# Designing a minibinder for an anti-sigma factor antagonist

The target is an anti-sigma factor antagonist from Actinokineospora.

Target sequence: MNDFNHTVSTDPGRVVVTVEGELDMHTSVEFKQVLMDLVADDTDLLVDLSGLTFVDSSGLSAFIAVHKSTLNHERASLLLARVPPFLNRILAVTGLAAVLPIAGAQANS

Starting binder: SAKEARRKEVVELMKGFWAATAPSVLRKTAGESPATVKAHLKDQAKALKEIVDAMPEELKDAKKELREIIKEINAEIDETYPN

Predicted complex (target, then binder):
Amino acid sequence: MNDFNHTVSTDPGRVVVTVEGELDMHTSVEFKQVLMDLVADDTDLLVDLSGLTFVDSSGLSAFIAVHKSTLNHERASLLLARVPPFLNRILAVTGLAAVLPIAGAQANS
Amino acid sequence: SAKEARRKEVVELMKGFWAATAPSVLRKTAGESPATVKAHLKDQAKALKEIVDAMPEELKDAKKELREIIKEINAEIDETYPN
Repeated sequence: MNDFNHTVSTDPGRVVVTVEGELDMHTSVEFKQVLMDLVADDTDLLVDLSGLTFVDSSGLSAFIAVHKSTLNHERASLLLARVPPFLNRILAVTGLAAVLPIAGAQANS
Repeated sequence: SAKEARRKEVVELMKGFWAATAPSVLRKTAGESPATVKAHLKDQAKALKEIVDAMPEELKDAKKELREIIKEINAEIDETYPN
């Protein structure tokens, strides 16, 4: 049993990456590379975080790095969806919720 | 003030975030050499700095305080793992 799993699926117009488990020093390296490769392929990414149970500094830094990569890659994007409450609080308090693109912030009134 | 309260909340949350990170590293590296443990802790401290650097500049006072805390974290890692 792995501490972290991801699955990749294709929706119309985007790729959905769904995650489960703990994003830590070991699991974040490979996961970051998966997302970076998709950015390099000019992909519109939605990352479904509903299964995420833990994130440490390396995990959160990975999302920041991927986001920054999309800023330099005009035909790629990142969208974080279904952010669990523990992570949503971290993003809100640190102001990163205004930096990282979070699904539903403006579309679901 | 509300701005001062926000700064304190940001700093305390990030200190708590590091406090949870370090035990996770130690648990996940059980049985590895001290040099390997040190490298992982240093990588985590670097990642913490990357998070702080990404925070909006309206939090500049909190970011300044957190950068000093990260320097202290790195010094403690070097003290604990001197090799």

Every structure and outcome here comes from computation, and none is measured.

## The two binding helices and the loop

Round 1 puts p.Val25Ile and p.Ile51Val into the template, the best binder so far, which is initially the starting sequence. As a result, predicted affinity holds. On helix 1, Ile25 loses valine's contact with target Met25. On helix 2, the shorter Val51 lets go of target Ser57 but still meets Leu60, Ser61 and Ile64, which may be packing enough. A tie leaves the template unchanged.

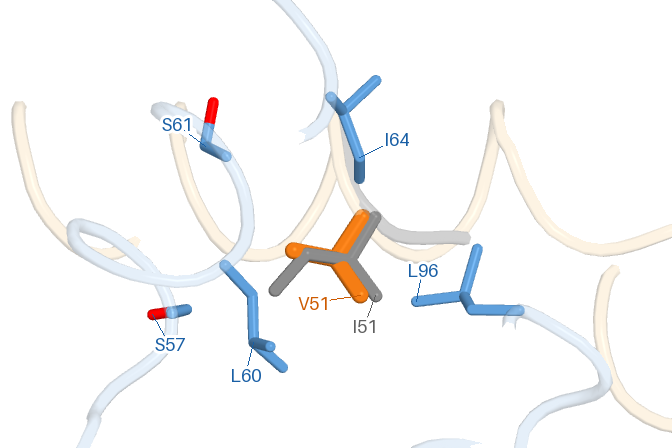
The p.Ile51Val site near target Ser57, Leu60, Ser61 and Ile64, with the old side chain gray, the new one orange and target residues blue. Here and below, any dashes link polar atoms that lie close in one sampled model; the discussion ignores those that don't recur across predictions.

Round 2 combines p.Val10Leu, p.Lys28Arg and p.Met55Trp, and the computed verdict is strongly destabilizing for binding. In the template, Val10 rests on target Val93, Lys28 pairs with target Asp24, and the loop's Met55 lies against target Thr94 and Leu96. The variant cannot be placed reliably on the target, so crowding by the larger side chains is only a guess.

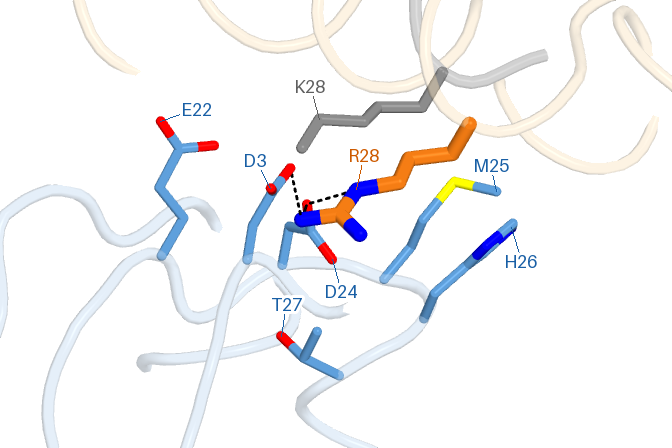
The p.Lys28Arg site with target Asp3, Glu22, Asp24 and His26.

The thing to know about p.Glu9Arg and p.Pro56Glu, in round 3, is that together they greatly weaken the predicted interaction. Binder position 9 loses its salt bridge to target Arg89 and its packing on Val93. Glu56 only grazes target Gly95, where proline sat, and binder Arg6 loses its hydrogen bond to the target's Val93 backbone. Charge repulsion or a looser loop could each contribute.

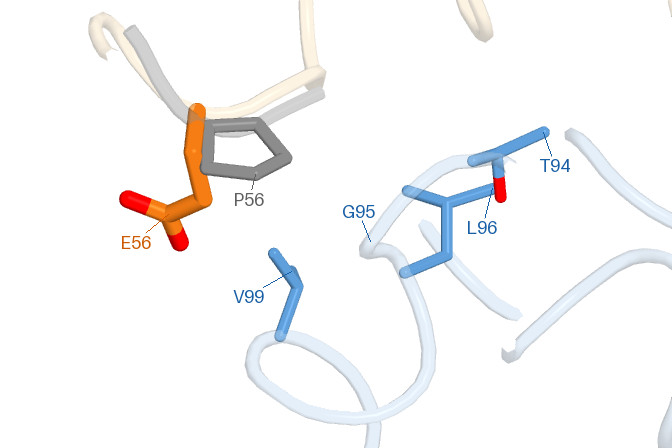
The p.Pro56Glu site beside target Thr94, Gly95, Leu96 and Val99.

Per the model, round 4's p.His40Gln and p.Ile51Ala probably lower affinity. Gln40 touches target Met25 just as histidine does, but Ala51 keeps only target Leu60, giving up Ser57, Ser61 and Ile64. Binder Gln44 and Leu48 pick up contacts with target Ser57, apparently without making up the difference. The lost hydrophobic bulk at position 51 is the likelier cause.

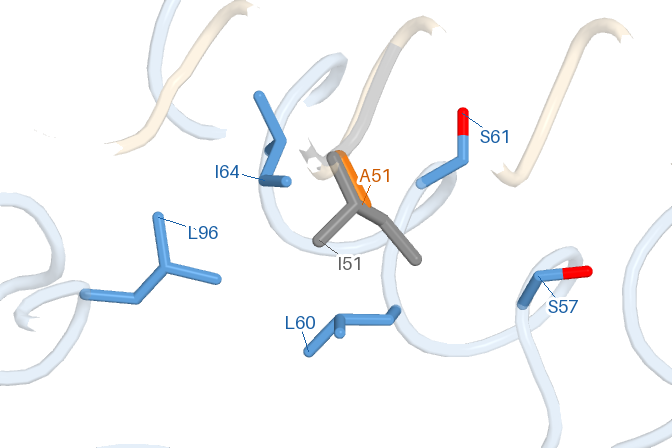
The p.Ile51Ala site facing target Ser57, Leu60, Ser61 and Ile64.

## Around the target's Asp24 loop and Ser61 helix

Round 5 brings p.Ser24Lys and p.Ala54Ile, and modelled affinity decreases as a result. Where serine has no lasting contact, Lys24 forms salt bridges with target Glu22 and Asp24. Ile54 keeps target Ile64 and adds Leu96, while binder Ile51 slips off target Ser61. The added contacts do not explain the decline, though bulk at position 54 may nudge helix 2 out of place.

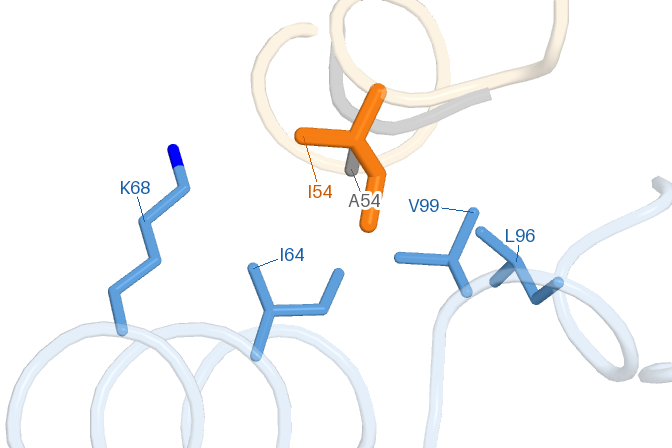
The p.Ala54Ile site among target Ile64, Lys68, Leu96 and Val99.

For round 6, the mutations are p.Lys28Arg and p.Ala47Ser, and the predicted verdict is neutral. Arg28 preserves lysine's contacts with target Asp24 and His26, adding a salt bridge to Asp3 and packing on Met25. Ser47 sits on target Ser57 as alanine does. Either positive residue seems to suit this acidic patch, which shifts suspicion for round 2 toward the mutations at binder positions 10 and 55.

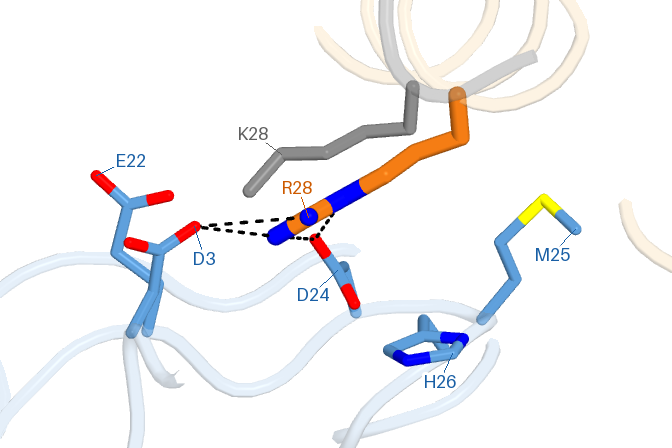
The p.Lys28Arg site near target Asp3, Asp24, Met25 and His26.

What matters about round 7's p.Glu50Asp is that it leaves the computed interaction about where it was. Glu50 donates no proton but accepts a hydrogen bond from target Ser61, whereas aspartate, a carbon shorter, hardly reaches it. That bond appears to be worth little, perhaps because water can replace it. The starting sequence remains the template.

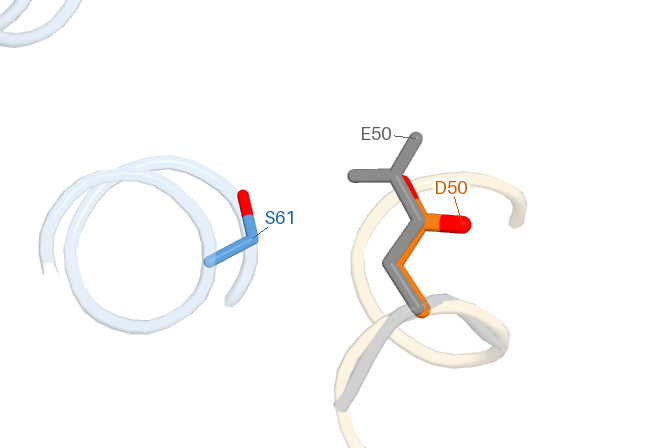
The p.Glu50Asp site opposite target Ser61.

## The hydrophobic surface around target Val93 and Ile64

In round 8, the model says p.Leu13Val probably boosts affinity. Valine packs against target Ile90 and Val93, as leucine does, and farther along the helix binder Lys28 gains a backbone hydrogen bond with target His26. The local contacts offer no explanation, but a smaller hydrophobic side chain may let helix 1 settle more comfortably. Val13 joins the template.

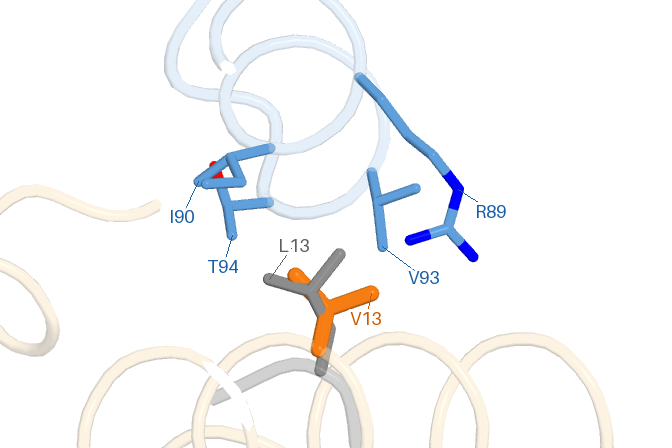
The p.Leu13Val site with target Arg89, Ile90, Val93 and Thr94.

As a result of p.Ile51Met and p.Pro56Phe in round 9, predicted affinity falls sharply. Met51 trades target Ser61 for Leu96, while binder Met55 loses its own contact with that leucine. Phe56 lies on target Ala98 and Val99 instead of proline's Gly95. The loop seems to be repositioned, and both rounds that replace Pro56 fare very badly, although neither tests it alone.

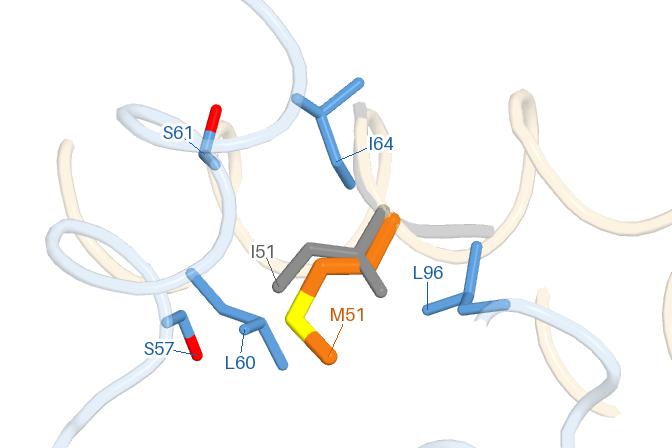
The p.Ile51Met site beside target Leu60, Ser61, Ile64 and Leu96.

Round 10 makes a single mutation, p.Ala54Lys, and the modelled verdict is destabilizing for binding. Lysine retains alanine's contact with target Ile64 but brings a positive charge close to target Lys68. Repulsion is a plausible cost. Since uncharged isoleucine also appears here in a poorer variant, size may matter too.

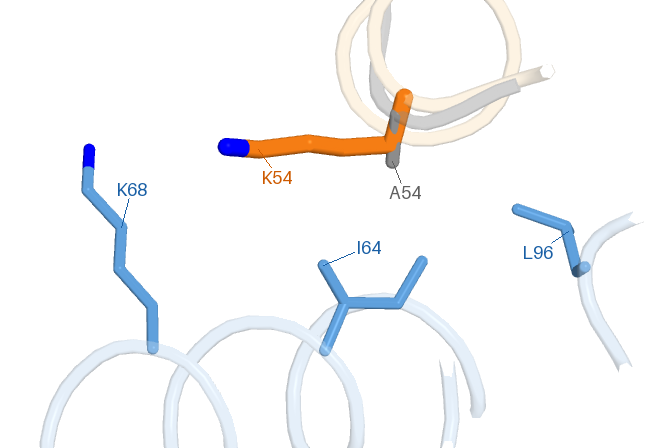
The p.Ala54Lys site near target Ile64, Lys68 and Leu96.

The thing to know about round 11's p.Arg6Lys, p.Ile51Arg and p.Ala54Phe is that they are predicted to weaken the interaction severely. Lys6 lacks arginine's hydrogen bond to the target's Val93 backbone. Arg51 holds on to target Leu60 alone, and Phe54 leaves target Ile64 for Gly95, Leu96 and Val99. Contacts also change along helix 1, where binder Phe17 loses target Val55. A charge on a greasy surface and a large ring nearby may be shifting the whole binder.

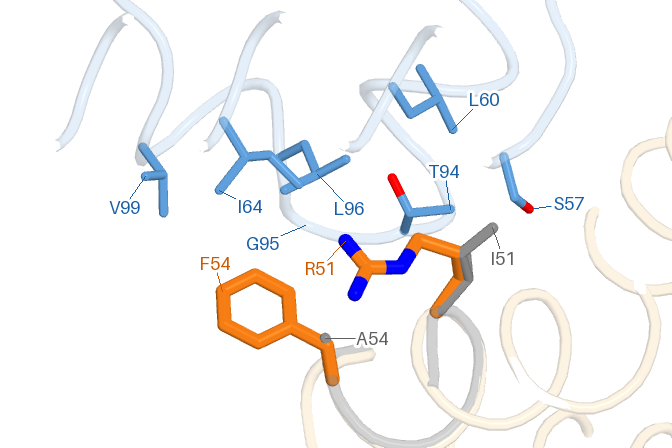
The p.Ile51Arg and p.Ala54Phe sites, with the old binder laid onto the new pose, near target Leu60, Ile64, Gly95, Leu96 and Val99.

According to the model, p.Glu9Ala and p.Val13Phe in round 12 probably reduce affinity. Ala9 gives up the salt bridge to target Arg89 and only brushes Val93. Phe13 still meets target Ile90 and Val93, but binder Arg6 loses its hydrogen bond, and binder Phe17 loses target Val55 and Leu60. The ring may prop helix 1 away from the surface, which would fit the earlier gain from valine, though its effect is not isolated.

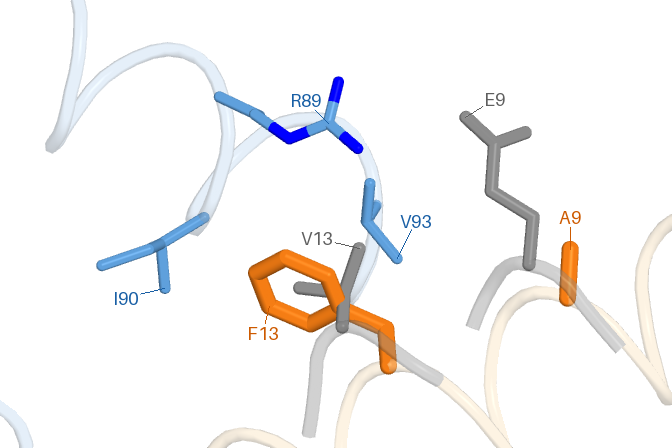
The p.Val13Phe and p.Glu9Ala sites facing target Arg89, Ile90 and Val93.

## Along helix 1 and its neighbors

With p.Ser24Asn and p.Met55Ile in round 13, expected affinity increases. Ser24 now rests on target Phe54 in the template, and asparagine keeps that contact while adding a hydrogen bond to target Asp24. Ile55 covers target Thr94 and Leu96 as methionine does. Binder Val10 gains target Thr94 and binder Pro56 gains target Val99, although binder Lys28 stops packing against target Asp24. The new hydrogen bond, a less flexible side chain in the loop, or both could be responsible. Both mutations enter the template.

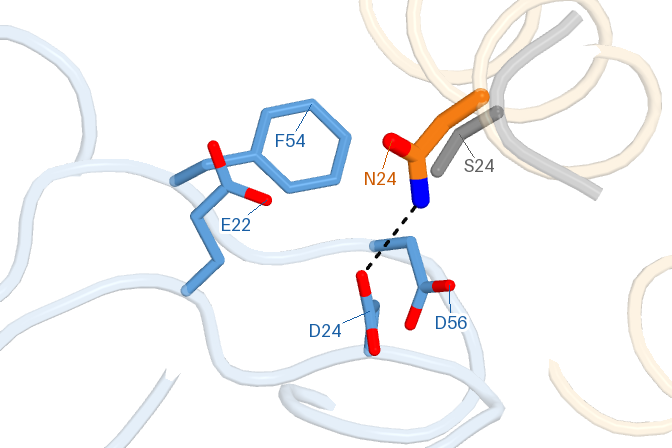
The p.Ser24Asn site among target Glu22, Asp24, Phe54 and Asp56.

Round 14 pairs p.Trp18Ser with p.Val25Phe, a combination computed to destabilize binding. Ser18 loses tryptophan's faint touch on target Ser57, while Phe25 stays on target Met25. Binder Thr21, Thr29 and Gln44 lose contacts with target Asp56, Met25 and Ser57 respectively, and new ones appear, including a salt bridge from binder Arg27 to target Asp3. Tryptophan may support the interface from behind, or phenylalanine may be too large for its site.

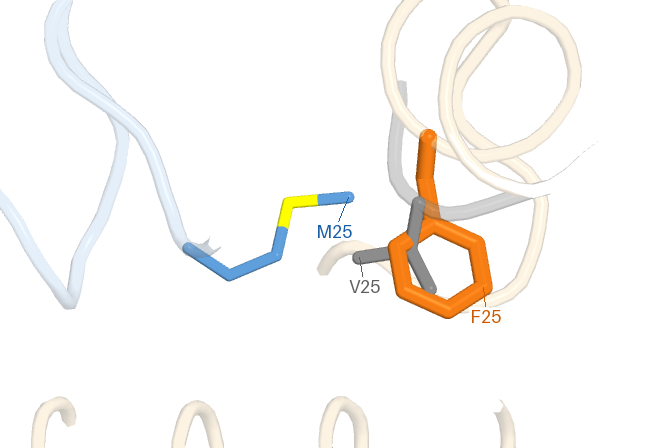
The p.Val25Phe site next to target Met25.

The point about p.Glu9Arg, alone in round 15, is that it leaves predicted binding essentially unchanged. Arg9 loses the salt bridge with target Arg89 but still leans on Val93. That charge pair therefore looks dispensable, making p.Pro56Glu the stronger suspect in round 3, with the caveat that the template has changed since then. Glu9 stays.

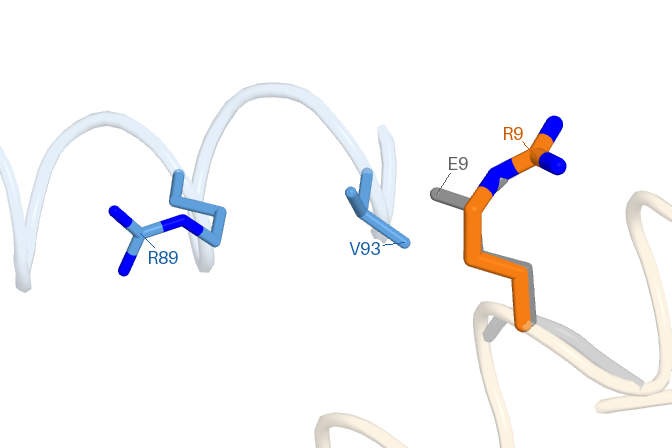
The p.Glu9Arg site with target Arg89 and Val93.

Per the model, round 16's p.Glu12Asp, p.Ala20Gly and p.Glu79Lys probably do not alter affinity. Binder position 12, on helix 1, and position 79, on helix 3, make no lasting target contact before or after. Position 20 only skims target Phe54 as either alanine or glycine. Little changes at the interface, and the template is kept.

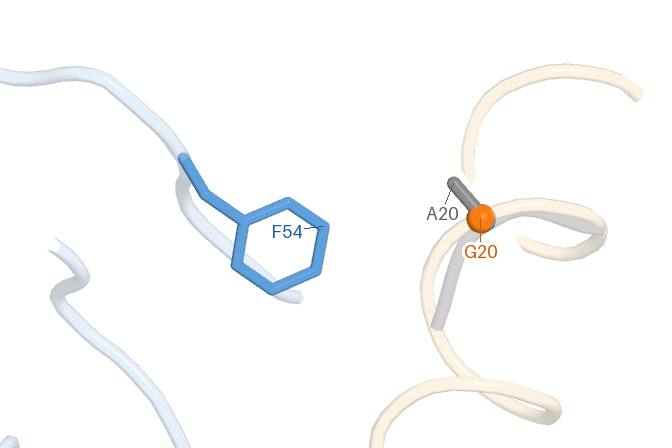
The p.Ala20Gly site beside target Phe54.

Round 17 introduces p.Ala20Gly, p.Pro23Ala and p.Val37Thr, and as a result predicted affinity rises. Gly20 still only skims target Phe54, and binder positions 23 and 37 have no stable target contact in either version. Elsewhere, binder Thr21 gains hydrogen bonds to target Ser57, including its backbone, and binder Gln44 packs against the same serine, while binder Thr29 loses target Met25.

The effect appears indirect. Proline disrupts a helix's backbone hydrogen bonding, so replacing it may let helix 1 present Thr21 better. Gly20 brought no gain in different company, but nothing separates the three contributions here. All three mutations are carried forward.

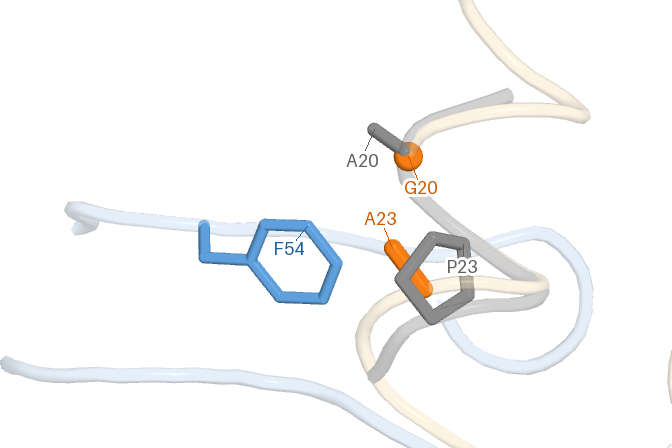
The p.Ala20Gly and p.Pro23Ala sites with target Phe54.

## The whole interface

The best design comes from round 17 and carries p.Leu13Val, p.Ala20Gly, p.Pro23Ala, p.Ser24Asn, p.Val37Thr and p.Met55Ile. It is predicted to bind far better than the starting binder, with a confidently modelled interface.

Final binder: SAKEARRKEVVEVMKGFWAGTAANVLRKTAGESPATTKAHLKDQAKALKEIVDAIPEELKDAKKELREIIKEINAEIDETYPN

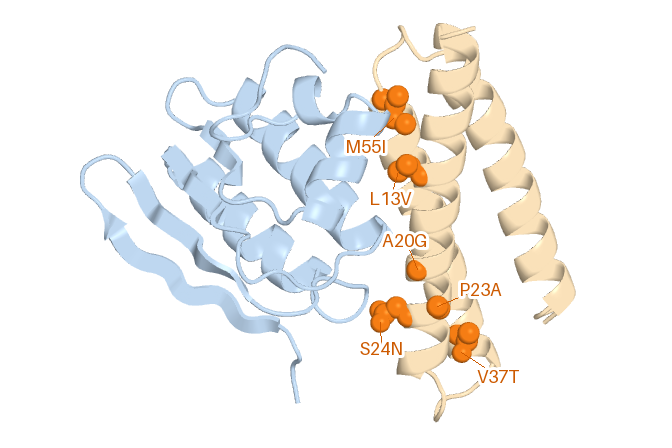
The whole final complex, with the target pale blue, the binder pale orange and side chains that differ from the start as orange spheres.

The predictions favor hydrophobic side chains of well-matched size on the target's exposed nonpolar surface. Binder Val10 and Val13 cover the patch around target Ile90, Val93 and Thr94, with valine preferred over leucine at position 13. Binder Phe17, never mutated, spans target Val55 to Leu60 and reaches Ile90. Binder Ile51 suits target Leu60 and Ile64, with valine apparently tolerated. Beside it, the favored binder residues are a small Ala54, then Ile55 and Pro56 against the target's Thr94 to Leu96 stretch.

For polar contacts, the favored design offers hydrogen bonds from Thr21 and Gln44 to the target's Asp56 to Ser58 segment, from Asn24 to target Asp24, and from Arg6 to the target's Val93 backbone. Lysine or arginine at binder position 28 complements the acidic patch around target Asp24. The polar bonds of binder Glu9 and Glu50 seem optional.

The predictions disfavor lysine at binder position 54, near target Lys68. With less certainty, because those mutations come in combinations, they also argue against bulky residues at binder positions 13 and 54, against alanine, methionine or arginine at 51, and against replacing Pro56.